The target is the small ribosomal subunit protein uS11 from Liberibacter, and the binder is a nanobody; residues are numbered sequentially along each chain as shown.

Target sequence: MPKVEPVRIRNRERKNITSGIAYIESTFNNTRITITDVHGNTIAWSSPKVVGFSGSRKNSPFAAQVATEDCSKKAQAHGMSLLEVKVTGLGAGRDSAMRALRAIGFVIVSIRDITMIAHNGCRPRKRRRI

Starting binder sequence: EVQLVESGGGVVQPGGSLRLSCAASGSTISDYYLAWYRQAPGKQRELVALITILGITDSADSVKGRFTISRVNAKDTVYLQMNSLRPEDTALYYCYMRRVGAYSAPDYWGQGTLVTVSS

A model of the two together, with the target as the first chain:
């Protein structure tokens, strides 16, 4: 007879939304930030263009900072507080975006560089095996 | 109606200092990143310094170490402290802000305050 208290089952207020995954995609020309729930559904996204940077200024670490602040506040409006972070690419905005996630108040539970595991074993899309 | 009003411009000798202020009315500034831009006669407007909603700052290479942007959200005011001024800093200085973290992202410009650095 389990005496597991039902209290560990918190009420339904946004448990699914309190944790999520932040994807930082940093290329030479841009940094895009996407925050999803634990199931991969997009909760918020942003980029330097979304926050008003254009041309070569989109490449700056500062533009990545502002874009990440924008995305983060949108996600926090849904109650999000805990993030796994997945980063890809070698662009200049990568470190700025990661610092912004921490500074705006998320608890970062892990950070993973997925650039080298982004290879997906894509063999040509030949017909399936029988 | 949201307005930005700059002040603090004037004439100063090389090596001098000025502090620019920009007061926002009709809105608080807490959800905006803020910036100072400048435009010298015959030139395109250029970014001078920025400050995020968290107070993280950046500035153009030409003014790094000499100019400091700051914000006081309780006063809805952004400042630009300009030290070690040079003749090439002569320009009309504009305050700018743009909203972050919301569905709508309006931006606003001030009318400018003139800074003249003359030998």
């Amino acid at each position: 007879m389990p005496k597991v208290e039902p209290v560990r089952i918190r009420n339904r207020e946004r448990k699914n939304i309190t944790s999520g995954i932040a994807y930082i995609e940093s290329t030479f020309n841009n940094t895009r930030i996407t925050i999803t729930d634990v199931h991969g559904n997009t909760i918020a996204w942003s980029s330097p263009k979304v926050v008003g940077f254009s041309g070569s200024r989109k490449n700056s670490p500062f533009a990545a900072q502002v874009a990440t602040e924008d995305c983060s506040k949108k996600a926090q409006a849904h109650g999000m507080s805990l993030l796994e972070v997945k980063v890809t690419g070698l662009g200049a905005g990568r470190d700025s975006a990661m610092r912004a996630l921490r500074a705006i108040g998320f608890v970062i539970v892990s950070i993973r560089d997925i650039t080298m595991i982004a290879h997906n074993g894509c063999r040509p899309r030949k017909r399936r095996r029988i | 109606e949201v307005q930005l009003v700059e002040s603090g411009g004037g004439v100063v000798q090389p090596g001098g200092s000025l502090r620019l202020s920009c007061a926002a009315s009709g809105s608080t500034i807490s959800d905006y990143y803020l910036a100072w831009y400048r435009q010298a006669p015959g030139k395109q407007r250029e970014l001078v310094a920025l400050i995020t909603i968290l107070g993280i700052t950046d500035s153009a290479d030409s003014v790094k170490g000499r100019f400091t942007i700051s914000r006081v959200n309780a006063k809805d005011t952004v400042y630009l402290q300009m030290n070690s001024l040079r003749p090439e800093d002569t320009a009309l200085y504009y305050c700018y802000m743009r909203r972050v973290g919301a569905y709508s992202a309006p931006d606003y410009w001030g009318q400018g305050t003139l800074v003249t650095v003359s030998s």

Every structure and every effect on binding described here is computed, and none has been measured.

## Variant 1: R98Y

The binding call for R98Y against the target is a large predicted loss. Position 98 lies in CDR3 of the binder. In the reference, which for now is the starting design, the Arg98 side chain hydrogen-bonds to the backbone of the target's Val50 and Val51 and packs against Val51 and Gly52. With tyrosine there, the model no longer settles on a binding pose it can trust. A likely reason is that tyrosine, aromatic and uncharged, cannot stand in for arginine's long, charged side chain. The reference is unchanged.

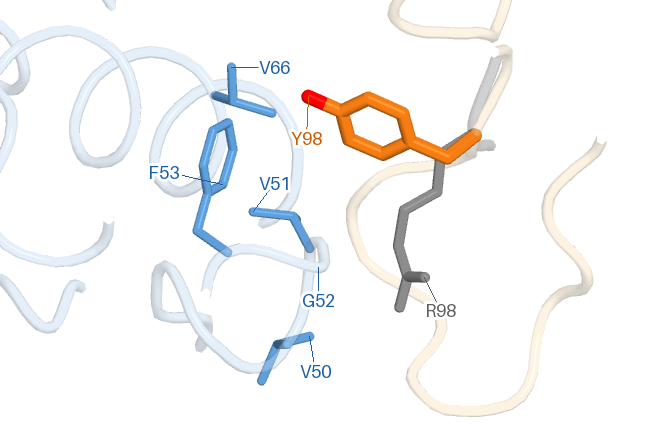
Close-up of R98Y laid onto the earlier design's pose, with the old side chain in gray, the new one in orange and the target's Val50, Val51, Gly52, Phe53 and Val66 in blue. These views use one predicted model apiece and draw its polar contacts as dashes; some don't hold up in repeat predictions, and the text doesn't count them.

## Variant 2: G101K

The effect of G101K on binding is predicted to be strongly detrimental. Gly101, also in CDR3, has no side chain; its contribution is a hydrogen bond from its own backbone to the target's Asp70. The lysine variant yields no reliable pose, so its new contacts cannot be read. Lysine could in principle attract Asp70, but it is long and positively charged, and the target's Lys73 and Lys74 are close by. Bulk, repulsion or both may be to blame. The starting design remains the reference.

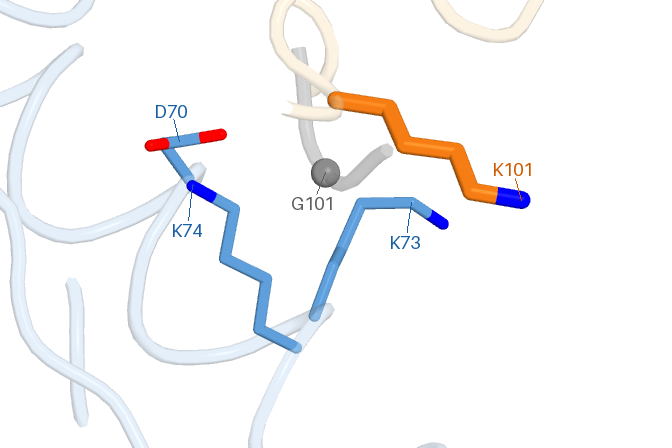
Close-up of G101K laid onto the earlier design's pose, with the target's Asp70, Lys73 and Lys74 drawn.

## Variant 3: I56N

I56N in the binder, when compared with the reference, produces much looser predicted binding. Ile56 sits in CDR2 and packs against the target's Gln65. Asn56 keeps that packing and even adds a hydrogen bond to Gln65, so on paper the contact looks richer. The contact list therefore does not explain the loss. One possibility is that burying a polar side chain here costs more than the new hydrogen bond returns. The edit is not carried forward.

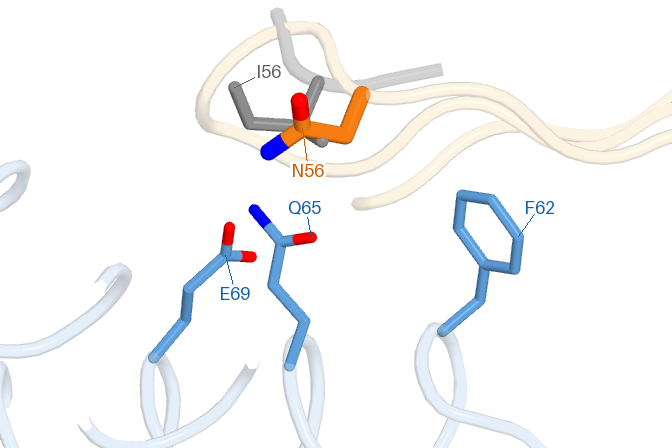
Close-up of I56N, with the target's Phe62, Gln65 and Glu69 drawn.

## Variant 4: Y103D

The Y103D variant is scored against the reference, and its predicted binding is judged better. Position 103 is in CDR3, and neither the old tyrosine nor the new aspartate holds a steady contact with the target. The gain must therefore come from something the contacts do not show. The target is rich in lysine and arginine, so a negative charge on the binder may help by attraction at longer range. Y103D is carried forward, and the design containing it becomes the reference.

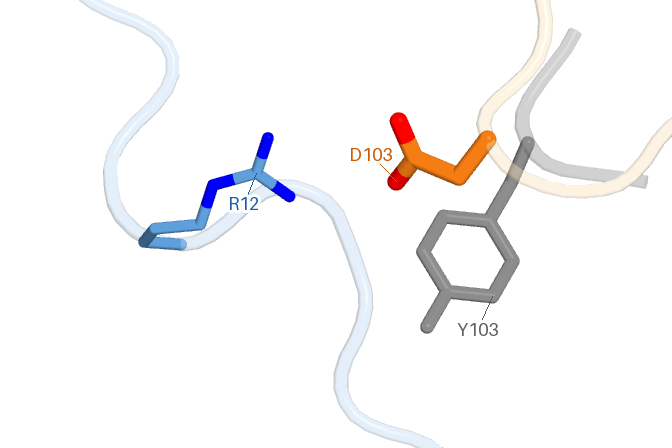
Close-up of Y103D, with the target's Arg12 drawn.

## Variant 5: I53K

The binding call for I53K against the target is a large predicted loss. Ile53, in CDR2, hydrogen-bonds through its backbone to the target's Glu69, while its side chain packs against Glu69 and Lys73. The lysine variant gives no trustworthy pose. Glu69 might welcome a positive charge, but Lys73 lies beside it and should repel one, which is a plausible source of the trouble. The reference still differs from the start by Y103D alone.

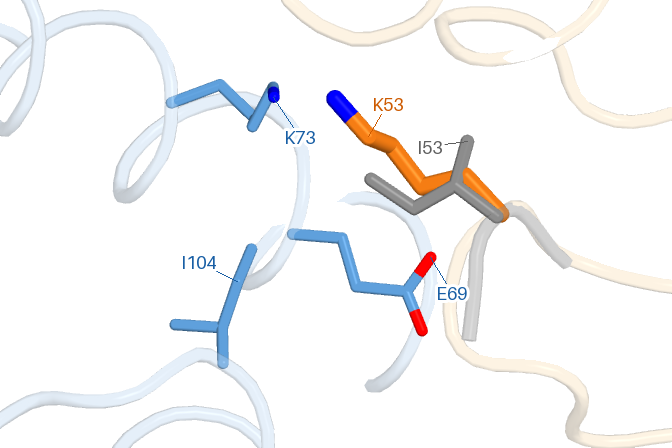
Close-up of I53K laid onto the earlier design's pose, with the target's Glu69, Lys73 and Ile104 drawn.

## Variant 6: Y33H

The effect of Y33H on binding is predicted to be strongly detrimental. Tyr33, in CDR1, hydrogen-bonds through its side chain to the backbone of the target's Val51 and packs against Val51 and Val66. His33 gives all of that up and packs against Glu69 instead. The disturbance spreads: the binder's Arg98 loses its hydrogen bonds to the backbone of Val50 and Val51, and Leu50 loses its packing on Phe53. Small gains, Ile56 on Phe62 and Val100 on Lys73, do not make up for this. Histidine is probably too small and too polar to fill tyrosine's place. The reference stands.

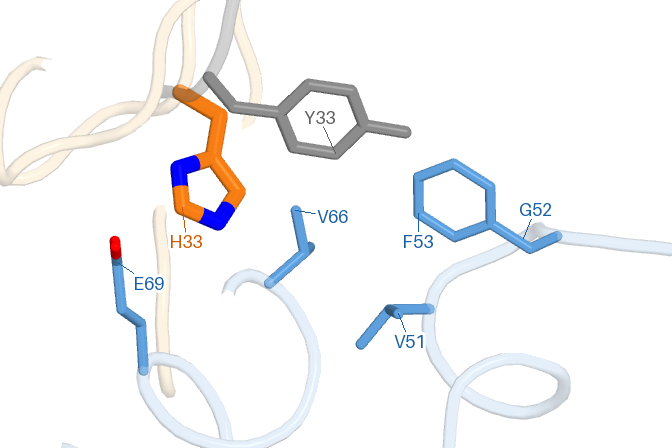
Close-up of Y33H, with the target's Val51, Gly52, Phe53, Val66 and Glu69 drawn.

## Variant 7: D31G

D31G in the binder, when compared with the reference, produces much looser predicted binding. Asp31, in CDR1, forms a salt bridge with the target's Lys73. Gly31 makes no steady contact with the target. The likely cost is that glycine leaves no side chain at all to face this part of the surface. The edit is dropped.

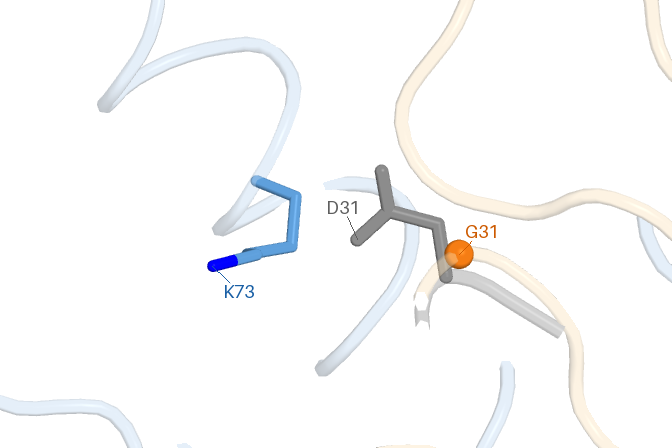
Close-up of D31G, with the target's Lys73 drawn.

## Variant 8: I51F

The I51F variant is scored against the reference, and its predicted binding is judged far worse. Ile51 belongs to CDR2 but has only a marginal contact with the target's Phe62. After the edit no dependable pose emerges. Since so little direct contact is at stake, the harm may be indirect: phenylalanine is larger than isoleucine and could push the surrounding loop out of shape. The reference does not change.

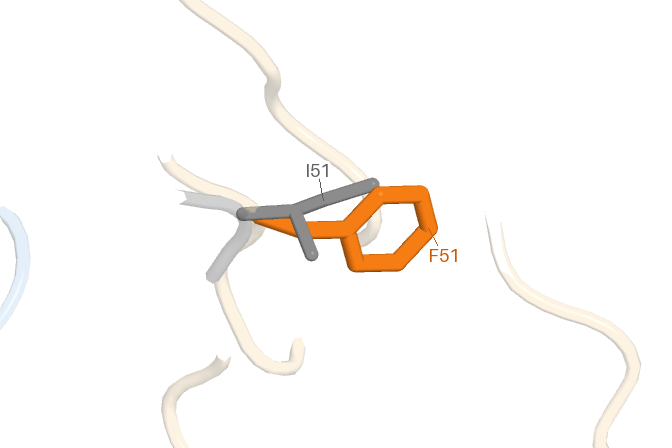
Close-up of I51F, where no target residue is close enough to be drawn.

## Variant 9: R98H

The binding call for R98H against the target is a predicted loss. Arg98 in the reference hydrogen-bonds to the backbone of the target's Val50 and Val51 and packs against Val51. His98 keeps the packing but loses both hydrogen bonds. Elsewhere, the binder's Ile56 picks up packing on Phe62, without rescuing the design. Histidine is shorter than arginine, which probably explains why it fails to make the same hydrogen bonds. Arg98 stays in the reference.

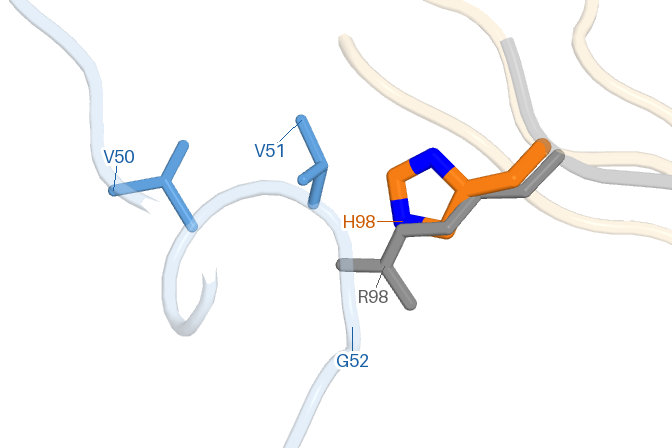
Close-up of R98H, with the target's Val50, Val51 and Gly52 drawn.

## Variant 10: R98E

The effect of R98E on binding is predicted to be strongly detrimental. This edit replaces the same arginine, with its hydrogen bonds to Val50 and Val51, by a side chain of opposite charge. No credible pose results, so there are no new contacts to compare. Glutamate is both shorter than arginine and negatively charged, and so is poorly equipped to donate hydrogen bonds as arginine does. The reference is kept.

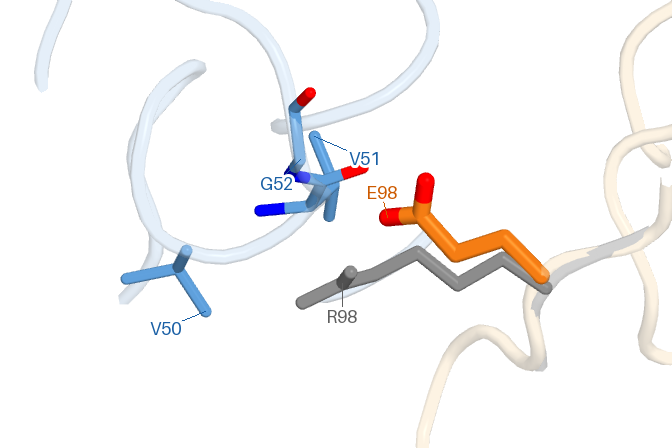
Close-up of R98E laid onto the earlier design's pose, with the target's Val50, Val51 and Gly52 drawn.

## Variant 11: Y33R

Y33R in the binder, when compared with the reference, produces looser predicted binding. Arg33 still packs against the target's Val66 but loses Tyr33's hydrogen bond to the backbone of Val51 and its packing there. As with histidine, the binder's Arg98 loses its backbone hydrogen bonds and Leu50 its packing on Phe53. New contacts appear, including a salt bridge between the binder's Asp103 and the target's Lys74, yet they do not compensate. Arginine lacks tyrosine's aromatic ring, which seems to suit this greasy spot better. The edit is not kept.

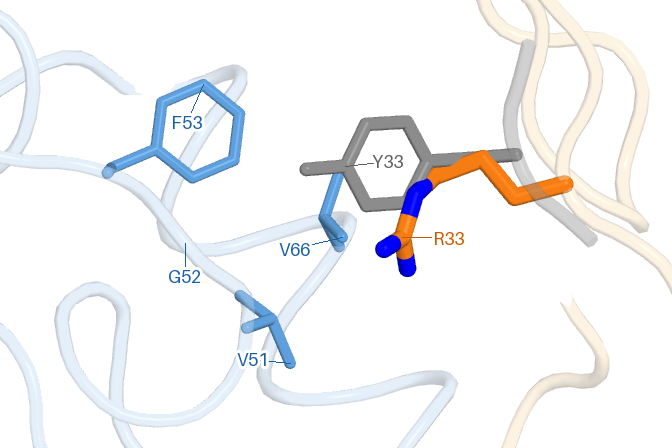
Close-up of Y33R, with the target's Val51, Gly52, Phe53 and Val66 drawn.

## Variant 12: T52S

The T52S variant is scored against the reference, and its predicted binding is judged better. Thr52, in CDR2, packs against the target's Phe62 and Glu69 and hydrogen-bonds to Glu69. Ser52 keeps the hydrogen bond and the packing on Phe62 but no longer packs against Glu69. Fewer contacts do not explain a gain; perhaps the smaller side chain simply fits with less crowding while retaining its hydroxyl. T52S is carried forward, so the reference now holds Y103D/T52S.

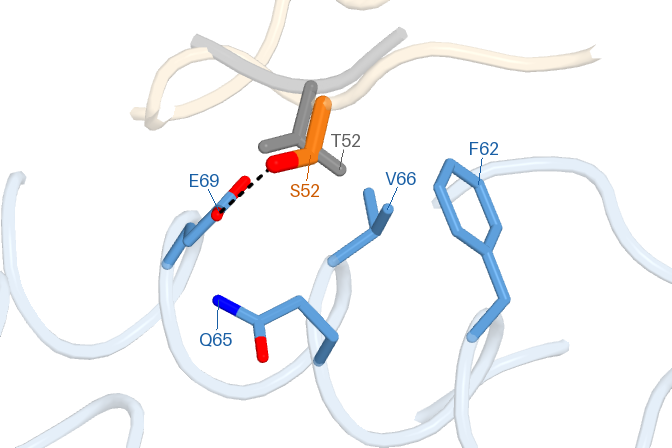
Close-up of T52S, with the target's Phe62, Gln65, Val66 and Glu69 drawn.

## Variant 13: S104N

The binding call for S104N against the target is essentially no predicted change. Position 104, in CDR3, has no steady target contact with either residue. Around it, the binder's Asp103 gains a salt bridge with the target's Lys74, while Arg98 loses its packing on Gly52. These shifts may offset each other. The reference stays as it is.

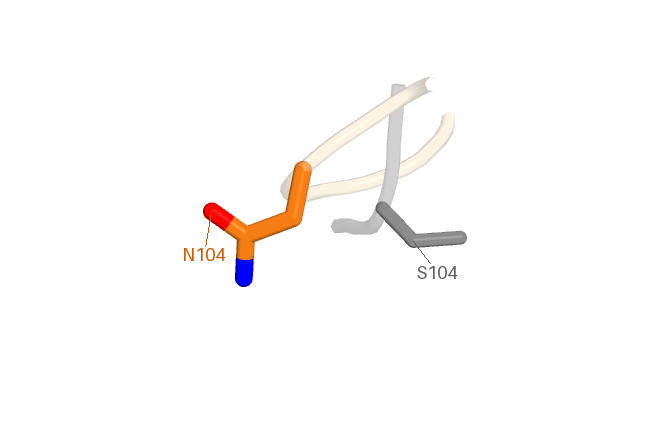
Close-up of S104N, where no target residue is close enough to be drawn.

## Variant 14: I53L

The effect of I53L on binding is predicted to be about neutral. Leu53 keeps the backbone hydrogen bond to the target's Glu69 and the packing on Lys73, though not the packing on Glu69. The neighboring Leu54 gains a backbone hydrogen bond to Glu69. Leucine and isoleucine are alike in size and greasiness, so a small effect is unsurprising. With no clear advantage, the edit is not adopted.

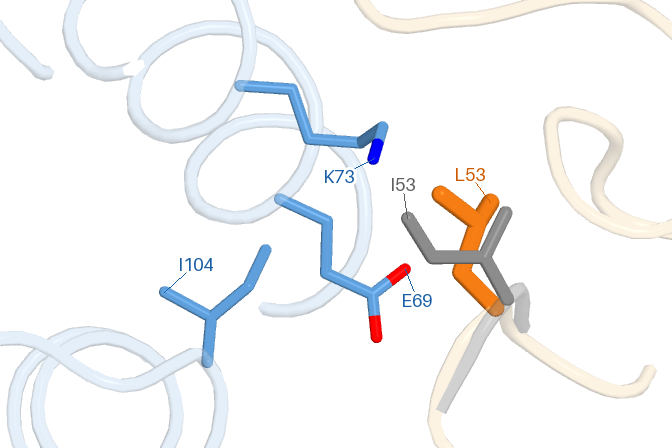
Close-up of I53L, with the target's Glu69, Lys73 and Ile104 drawn.

## Variant 15: I53R

I53R in the binder, when compared with the reference, produces much looser predicted binding. Arg53 forms a salt bridge with the target's Glu69, but its positive charge also sits close to Lys73. The backbone hydrogen bond to Glu69 is gone, and the binder's Leu54 loses its packing on Ile104. Repulsion from Lys73 probably outweighs the attraction to Glu69, in keeping with the result for lysine here. Ile53 is retained.

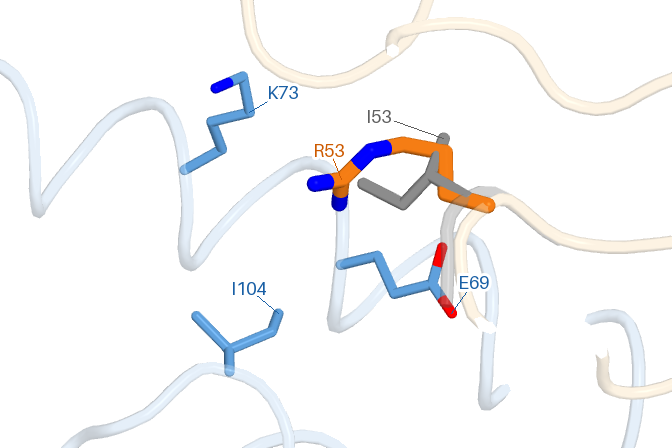
Close-up of I53R, with the target's Glu69, Lys73 and Ile104 drawn.

## Variant 16: I53S

The I53S variant is scored against the reference, and its predicted binding is judged about equivalent. Ser53 gives up isoleucine's packing but keeps the backbone hydrogen bond to the target's Glu69 and adds one from its side chain. The binder's Val100 also gains packing on Lys73. The added hydrogen bond may pay for the lost greasy contact. The reference is unchanged.

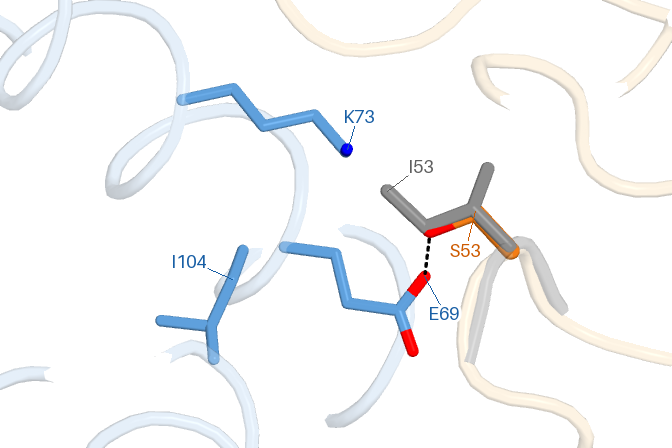
Close-up of I53S, with the target's Glu69, Lys73 and Ile104 drawn.

## Variant 17: D31Y

The binding call for D31Y against the target is roughly no predicted change. Tyr31 loses the salt bridge with the target's Lys73 and makes no steady contact in its place, just as glycine does, yet glycine fares far worse. Losing the salt bridge therefore cannot be the whole story. Having a side chain of some size here may matter more than its charge, though the contacts do not settle it. Asp31 stays.

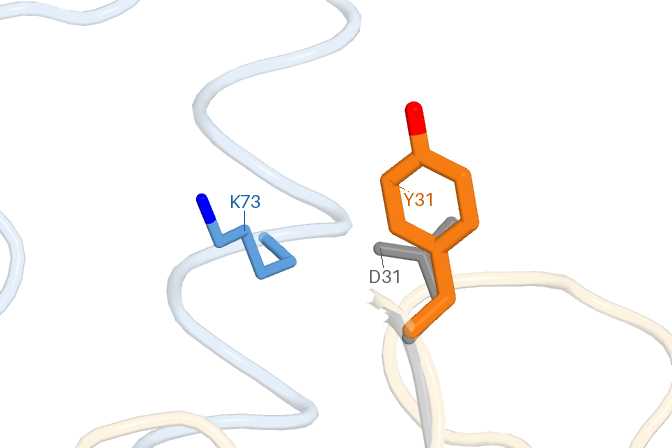
Close-up of D31Y, with the target's Lys73 drawn.

## The final design and what this target wants

The best design carries Y103D/T52S and is predicted to bind far better than the start.

Final binder sequence: EVQLVESGGGVVQPGGSLRLSCAASGSTISDYYLAWYRQAPGKQRELVALISILGITDSADSVKGRFTISRVNAKDTVYLQMNSLRPEDTALYYCYMRRVGADSAPDYWGQGTLVTVSS

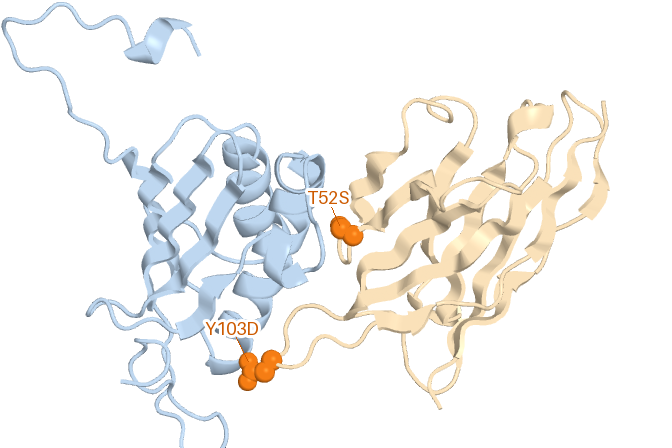
The whole final complex, with the target in pale blue, the binder in pale orange and the side chains that differ from the start as orange spheres.

The predictions favor a binder that reaches the backbone of the target's Val50 and Val51 from CDR3. Arg98 does this, and tyrosine, histidine and glutamate all fall short. Beside it, position 33 favors tyrosine, which combines an aromatic ring with a hydrogen bond to Val51; histidine and arginine both lose that bond and disturb Arg98 as well.

Along the helix carrying Glu69, Asp70 and Lys73, position 53 is tolerant of isoleucine, leucine and serine, all of which keep the backbone hydrogen bond to Glu69. Lysine and arginine are best avoided there, probably because of Lys73. At position 52, a small hydroxyl side chain is favored, with serine ahead of threonine. Position 101 favors glycine over lysine, the only alternative tried. Position 31 accepts aspartate or tyrosine but not glycine, for reasons that remain uncertain.

Isoleucine is favored over asparagine at position 56 and over phenylalanine at position 51, even though the contacts explain neither preference well. Leu50, Leu54, Asp58 and Val100 also touch the target in the model, but no edit tests them. Finally, aspartate at position 103 suggests that negative charge near this basic target can help without a steady contact, whereas extra positive charge near its lysines is a risk.